Binder design against a Flavobacterium thioredoxin family protein

A lone cysteine marks this site on a thioredoxin family protein from Flavobacterium, where a loop leads into a helix bearing both hydrophobic and charged side chains. The binder is a 73-residue minibinder. Nothing here rests on measured binding; every structure and effect is predicted.

Target: MGFFSNSVSEDTASWVALTDTSQLEDQGILVVLKHSTRCIVSKTVLKELNRSLEFNNATFLYLDLLQYRSISNYIAEKYGIHHESPQLLVISDGKVNYAASHSSIDSEVVNRMLNQ

Starting binder: SFLAGYSRAEKKAIRKRAIDLIYAYYKKNGIDPDEYDDEDMQPVGEKYSDNDAEWDIVLEKLGAYAEELARQQ

At the start, the binder's first helix lies against the target's V41, H102 and S103, a loop reaches the region around the target's C39, and the third helix follows the target's helix from I40 to R51. Each round mutates the parent, meaning the best binder so far.

Q: In round 1, is the binder predicted to bind better with Y36R, D37E, D38M and D50W?

A: No, much worse, and no reliable complex emerges. In the parent, binder D38 hydrogen-bonds to the backbone of the target's R38 and I40, D37 rests against R38, and Y36 and D50 only graze the target. Methionine cannot replace aspartate's side-chain bond, a possible cause among these four changes.

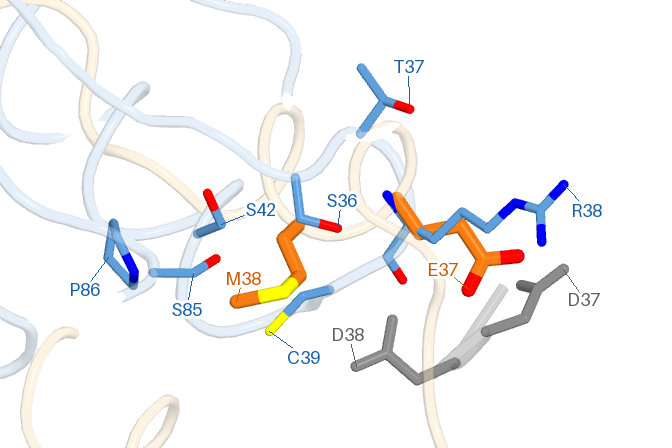
D37E and D38M in an overlay near the target's S36, R38 and C39, with old side chains gray, new ones orange and target residues blue. These views use one predicted model apiece and draw its polar contacts as dashes; the text counts only contacts that most of the models share.

Q: In round 2, would Y23A and D52I be expected to make binding worse or better?

A: Far worse, with no dependable placement. Binder Y23 covers the target's V41 and H102 and hydrogen-bonds to the S85 backbone, while binder D52 forms a salt bridge with the target's R51. Alanine removes the ring and isoleucine the charge; either loss could matter.

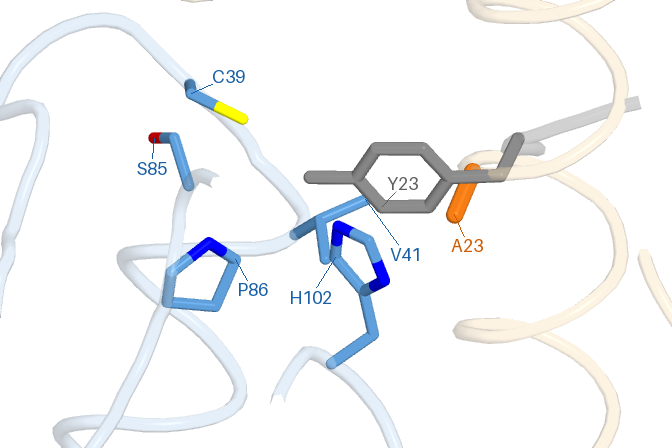
Y23A beside the target's V41, S85 and H102.

Q: What is the predicted verdict on round 3's K16F, D38P, Y48W and D50E?

A: Strongly detrimental, leaving the binding mode uncertain. Binder K16 lies against the target's S103, while Y48 and D50 make little or no contact. Proline at 38 lacks both the carboxylate and the backbone NH, so it plausibly disrupts the bonds to the target's R38 and I40, though it is not tested alone.

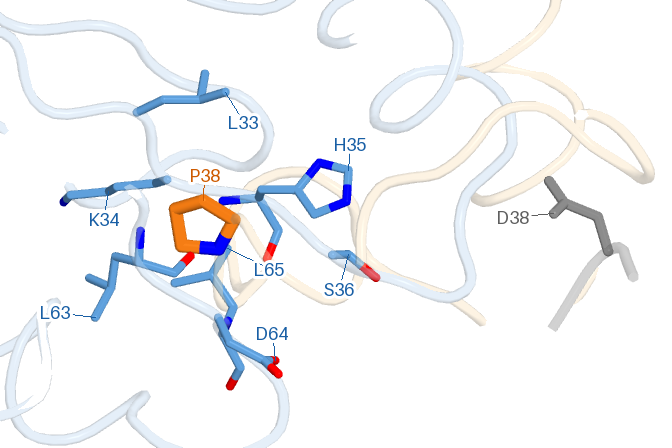
D38P in an overlay, with the target's H35, S36 and L65.

Q: If round 4's Y65P were adopted, would the predictions make it worth keeping?

A: No, modelled binding declines sharply, and no convincing complex forms. Binder Y65 sits in the third helix and touches the target's I40. Proline removes that hydrophobic contact and probably distorts the helix, so the damage may lie in the fold as much as the interface.

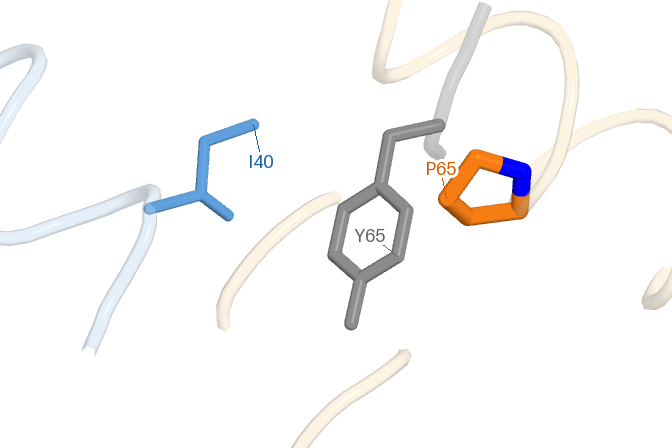
Y65P in an overlay, with the target's I40.

Q: In round 5, is binding expected to improve with R15H, I19R, E46Y and V58S?

A: No, it is much worse, and the binder cannot be placed reliably. Binder R15 pairs with the target's E48, I19 nestles among the target's V41, H102 and S103, and V58 meets the target's T44; E46 has no lasting contact. A lost salt bridge and a charge forced into a hydrophobic contact are both plausible causes.

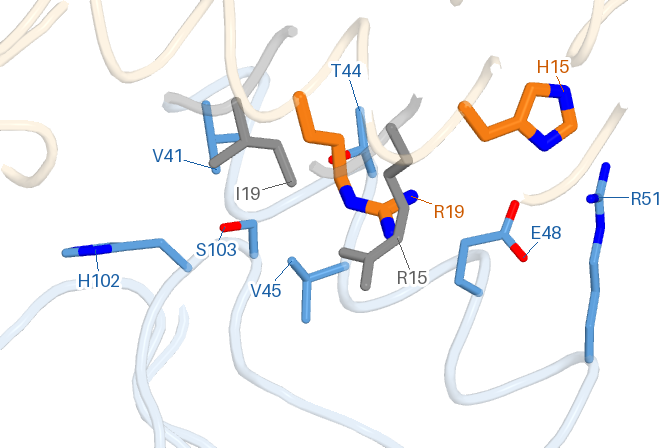
I19R and R15H near the target's V41, E48, H102 and S103.

Q: Would round 6's Q42N and E46D make predicted binding worse or better?

A: Better, and this variant becomes the parent. Both mutations shorten side chains in the second helix. Binder Q42 hydrogen-bonds to the target's K43, whereas N42 only brushes it, and D46 comes faintly within reach of the target's D11, K43 and K47. Elsewhere, binder K16 gains a hydrogen bond to the target's S103, while binder W55 leaves the target's T44. These mixed changes do not clearly explain the gain.

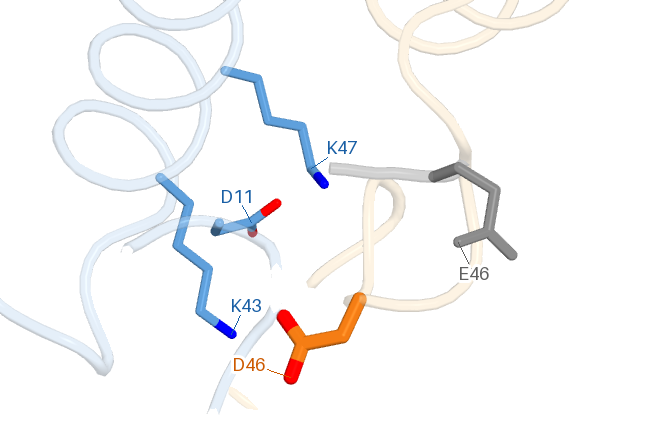
E46D in an overlay, with the target's D11, K43 and K47.

Q: What is the computed verdict on I19M, D34S, E35G and N51Q in round 7?

A: Very detrimental, with no trustworthy structure for the pair. Binder D34 forms a salt bridge with the target's R69 and hydrogen bonds with its S36, H83 and S85. Short, neutral serine is unlikely to sustain that network. Binder E35 and N51 are peripheral, but I19M also reshapes the contact with the target's V41.

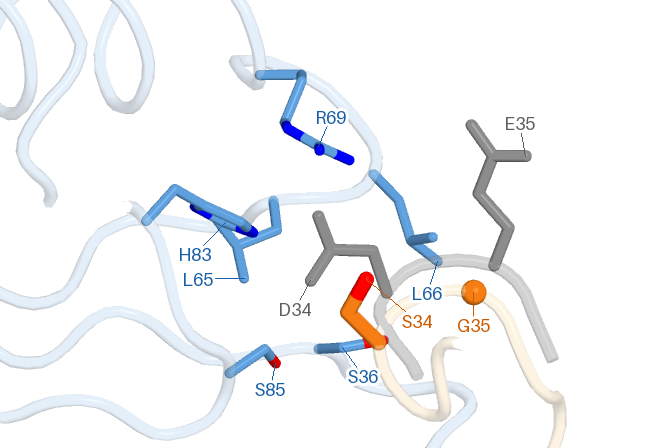
D34S and E35G near the target's S36, R69, H83 and S85.

Q: Going by the predictions, would round 8's Y36M, D38A, N51L and D52K be worth keeping?

A: No, binding falls steeply and the pose is unresolved. Alanine removes binder D38's bond to the backbone of the target's I40, and D52K puts a positive charge where aspartate paired with the target's R51. These seem likelier causes than changing binder Y36 and N51, which only skim the target.

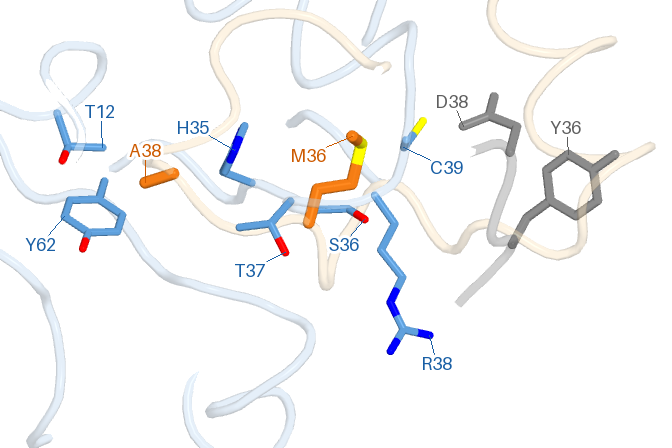
D38A and Y36M in an overlay, with the target's S36, R38 and C39.

Q: In round 9, does the modelled binder bind better with I19Y and D34M?

A: No, far worse, with no credible docking. Methionine cannot reproduce binder D34's polar bonds around the target's R69, and tyrosine may crowd the target's V41 and H102. Arginine, methionine and tyrosine at binder position 19 all accompany large losses, suggesting that isoleucine's compact shape matters, although none is tested alone.

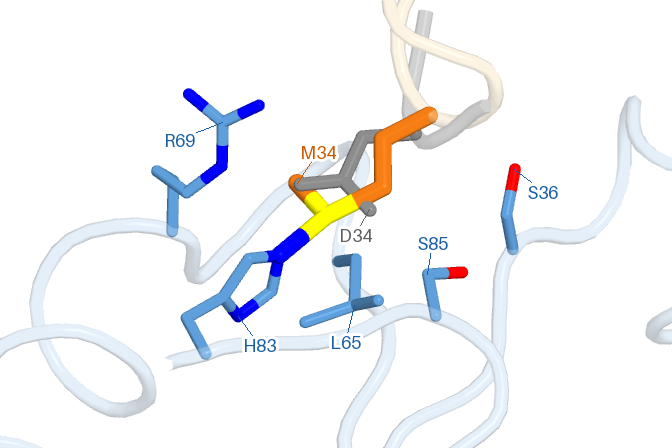
D34M among the target's S36, L65, R69, H83 and S85.

Q: Would G45Y and K61Y, in round 10, be predicted to weaken or strengthen binding?

A: Strengthen it, and both are carried forward. Binder G45 hardly reaches the target's K47, but Y45 lays its ring against the target's I40, K43 and T44 and hydrogen-bonds to T44. Binder M41 takes over from P43 and V44 against the target's I40. Position 61 makes no steady contact either way, so Y45 filling open space is the likelier explanation, though unproven.

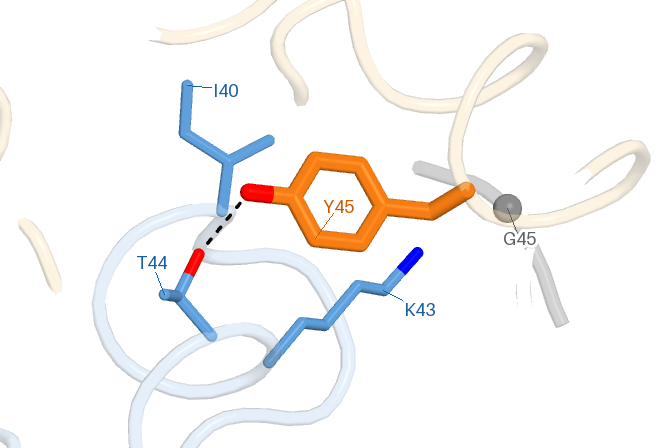
G45Y beside the target's I40, K43 and T44.

Q: What is the predicted verdict on D37E in round 11?

A: Beneficial, and it joins the parent. Both acids only graze the target's R38, and binder Y45 even loses its hydrogen bond to the target's T44, so the contacts do not explain the gain. Being tested alone, D37E earns the credit, and it is unlikely to account by itself for round 1's loss.

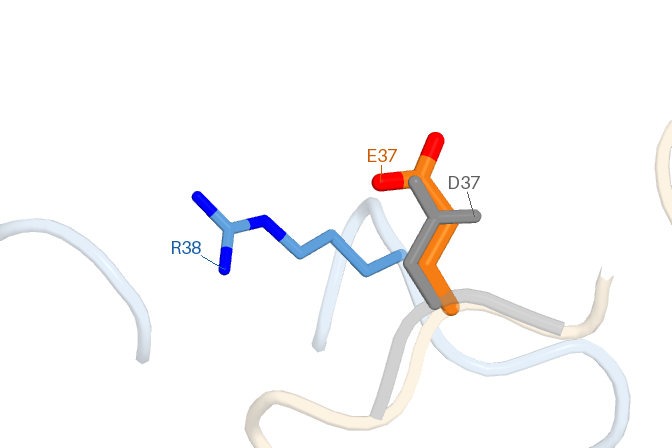
D37E next to the target's R38.

Q: If round 12's D50T and L59N were adopted, would they be expected to help?

A: No, predicted binding drops heavily and no firm pose remains. Binder D50 by now forms a salt bridge with the target's K47, which threonine cannot make. Binder L59 scarcely meets the target's E48, but a polar asparagine there might unsettle the third helix.

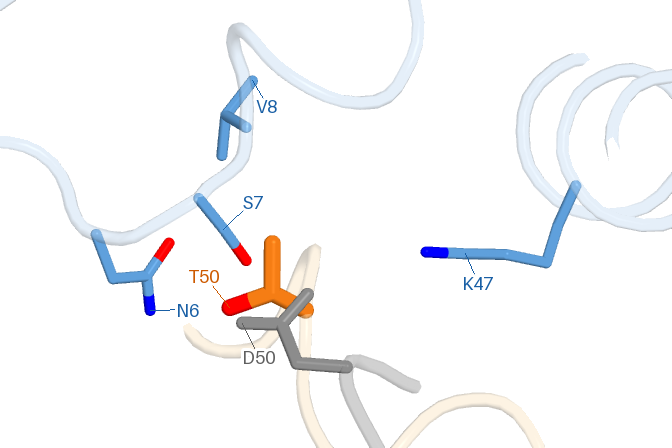
D50T in an overlay, with the target's S7, V8 and K47.

Q: In round 13, is the binder predicted to bind better with K16R and E37Q?

A: No, worse. Binder R16 keeps lysine's contact with the target's S103, hydrogen-bonding to its backbone. Binder Q37 lies closer against the target's R38 than glutamate does, but is uncharged. Weaker attraction to that arginine may contribute, though the contacts show no obvious loss.

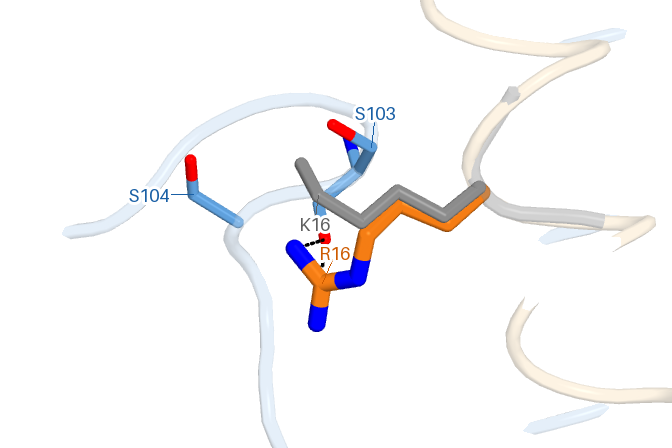
K16R beside the target's S103 and S104.

Q: Would P43R, E54D, V58K and A66G make computed binding worse or better in round 14?

A: Better, and all four enter the parent. Binder positions 43, 54 and 66 make no steady contact before or after, and K58 brings a like charge near the target's K47. The benefit may be indirect: binder Y45 regains its bond to the target's T44 and N42 settles against the target's K43, although binder D38 loosens from the target's I40. Replacing proline might relax the second helix, but no mutation is isolated.

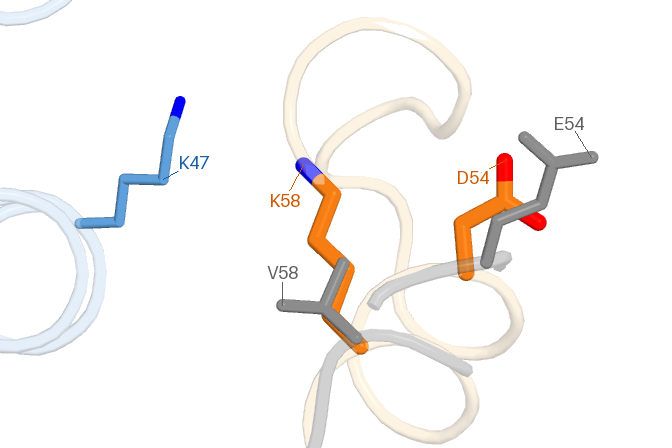
V58K and E54D, with the target's K47.

Q: What verdict do the predictions give Y26R and D50Q in round 15?

A: Strongly detrimental. Binder Y26 covers the target's C39 and V41, which arginine merely grazes. Binder Q50 loses aspartate's salt bridge to the target's K47 and its backbone bond to the target's R51. Escaping the like charge of the target's D11 apparently does not compensate for these losses.

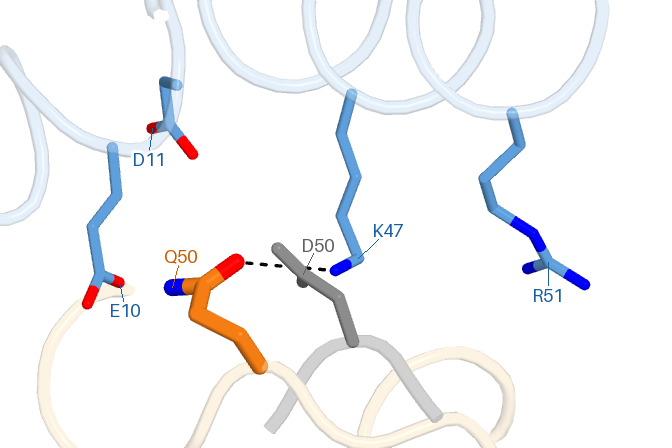
D50Q near the target's E10, D11, K47 and R51.

Q: Would round 16's E37D and D50S be worth adopting for predicted binding?

A: No, it declines greatly. Binder D37 lies against the target's R38 but undoes round 11's gain, while S50 offers the target's K47 a hydrogen bond in place of a salt bridge. Binder Y26 and Y45 also lose contact with the target's C39 and K47, respectively. Every replacement of D50, even glutamate, accompanies a large loss, so both length and charge may matter, though other mutations are always present.

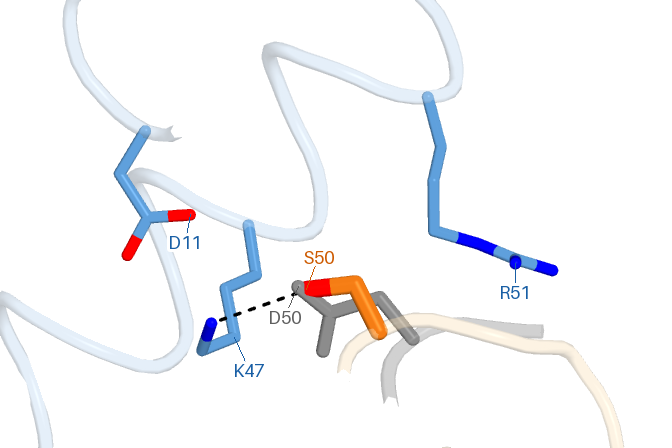
D50S near the target's D11, K47 and R51.

Q: In round 17, is modelled binding better with P33L, E37W, Y45H and N51V?

A: No, much worse, and the binder shifts position. Binder W37 gains contact with the target's S36, C39 and L66, while L33 and V51 lose their predecessors' faint contacts. Binder H45 meets the target's I40 and K43 but gives up tyrosine's hold on T44 and K47. Binder D34 also loses the target's S36 and L65, suggesting that the added bulk comes at the cost of established contacts.

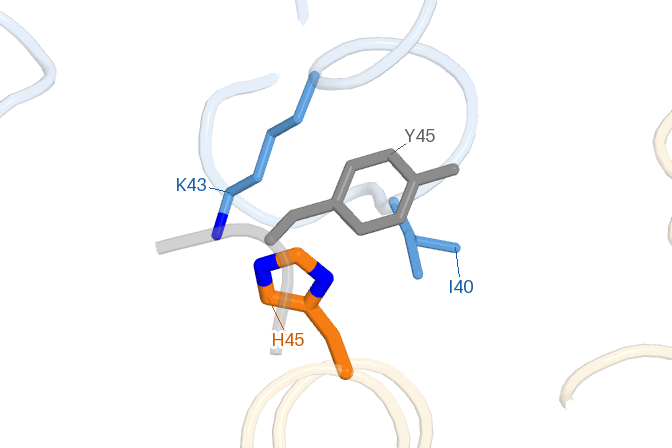
Y45H in an overlay, with the target's I40 and K43.

Q: Would round 18's K16L and Y23I be expected to make binding worse or better?

A: Neither; it is about the same, and the parent stays. Binder L16 still touches the target's S103 but cannot hydrogen-bond through its side chain. Binder I23 keeps tyrosine's contact with the target's H102 and adds V41. Elsewhere, binder K12 loses its salt bridge to the target's D106, while binder D46 gains one to the target's K43. Alongside round 2, this suggests that position 23 may need hydrophobic bulk more than a ring.

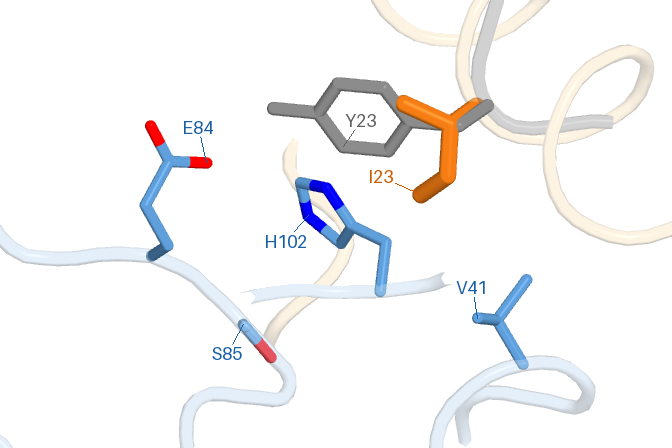
Y23I among the target's V41, E84, S85 and H102.

Q: What is the predicted verdict on K12R and E37Y in round 19?

A: Detrimental. Despite keeping the charge, binder R12 loses lysine's salt bridge to the target's D106. Binder Y37 leans against the target's R38, while binder Y26, N42 and Y45 each lose a contact. As in earlier rounds, closer contact at position 37 brings no evident benefit.

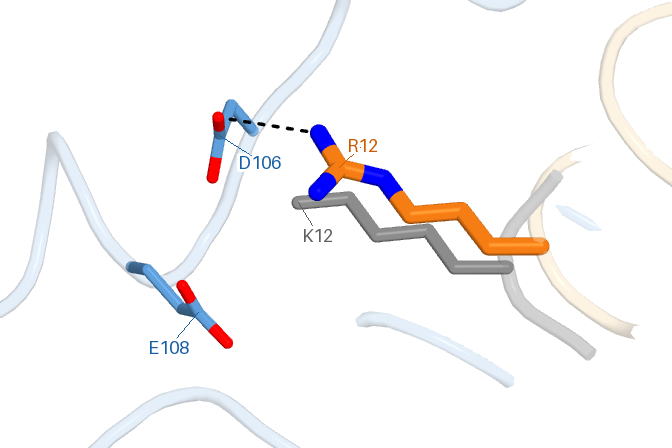
K12R near the target's D106 and E108.

The best design overall comes from round 14 and carries D37E, Q42N, P43R, G45Y, E46D, E54D, V58K, K61Y and A66G. Its interface is modelled with confidence, and its predicted binding is far better than the starting binder's.

Final binder: SFLAGYSRAEKKAIRKRAIDLIYAYYKKNGIDPDEYEDEDMNRVYDKYSDNDADWDIKLEYLGAYGEELARQQ

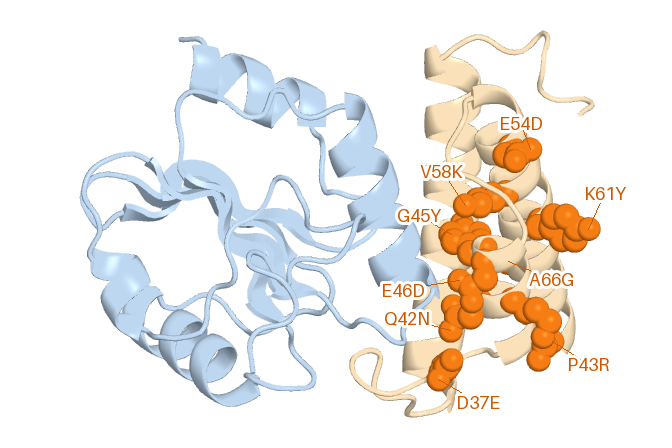
The final complex, with the target pale blue, the binder pale orange and side chains that differ from the start as orange spheres.

For this target, the predictions favor hydrophobic cover around its C39, I40, V41 and H102. The binder supplies this with compact I19, together with I22, Y26, M41 and a sizeable side chain at 23. Tyrosine at binder position 45 spans the target's I40, T44 and K47, and binder W55 continues along that helix to E48 and R51.

Around this core, they favor matched polar partners. Binder aspartates at 34, 50 and 52 meet the target's R69, K47 and R51, respectively, while binder K12 and R15 meet its D106 and E48. Binder K16 and D20 hydrogen-bond to the target's S103, and binder N42 to its R38 and K43. Glutamate is preferred at binder position 37 despite its slight contact.

The predictions argue against proline at binder position 65, replacing I19 or the aspartates at 34, 38, 50 and 52, and adding bulk at 37 merely to gain contact. Only Y65P and D37E are tested alone, so the other preferences remain inferences from grouped mutations and modelled contacts.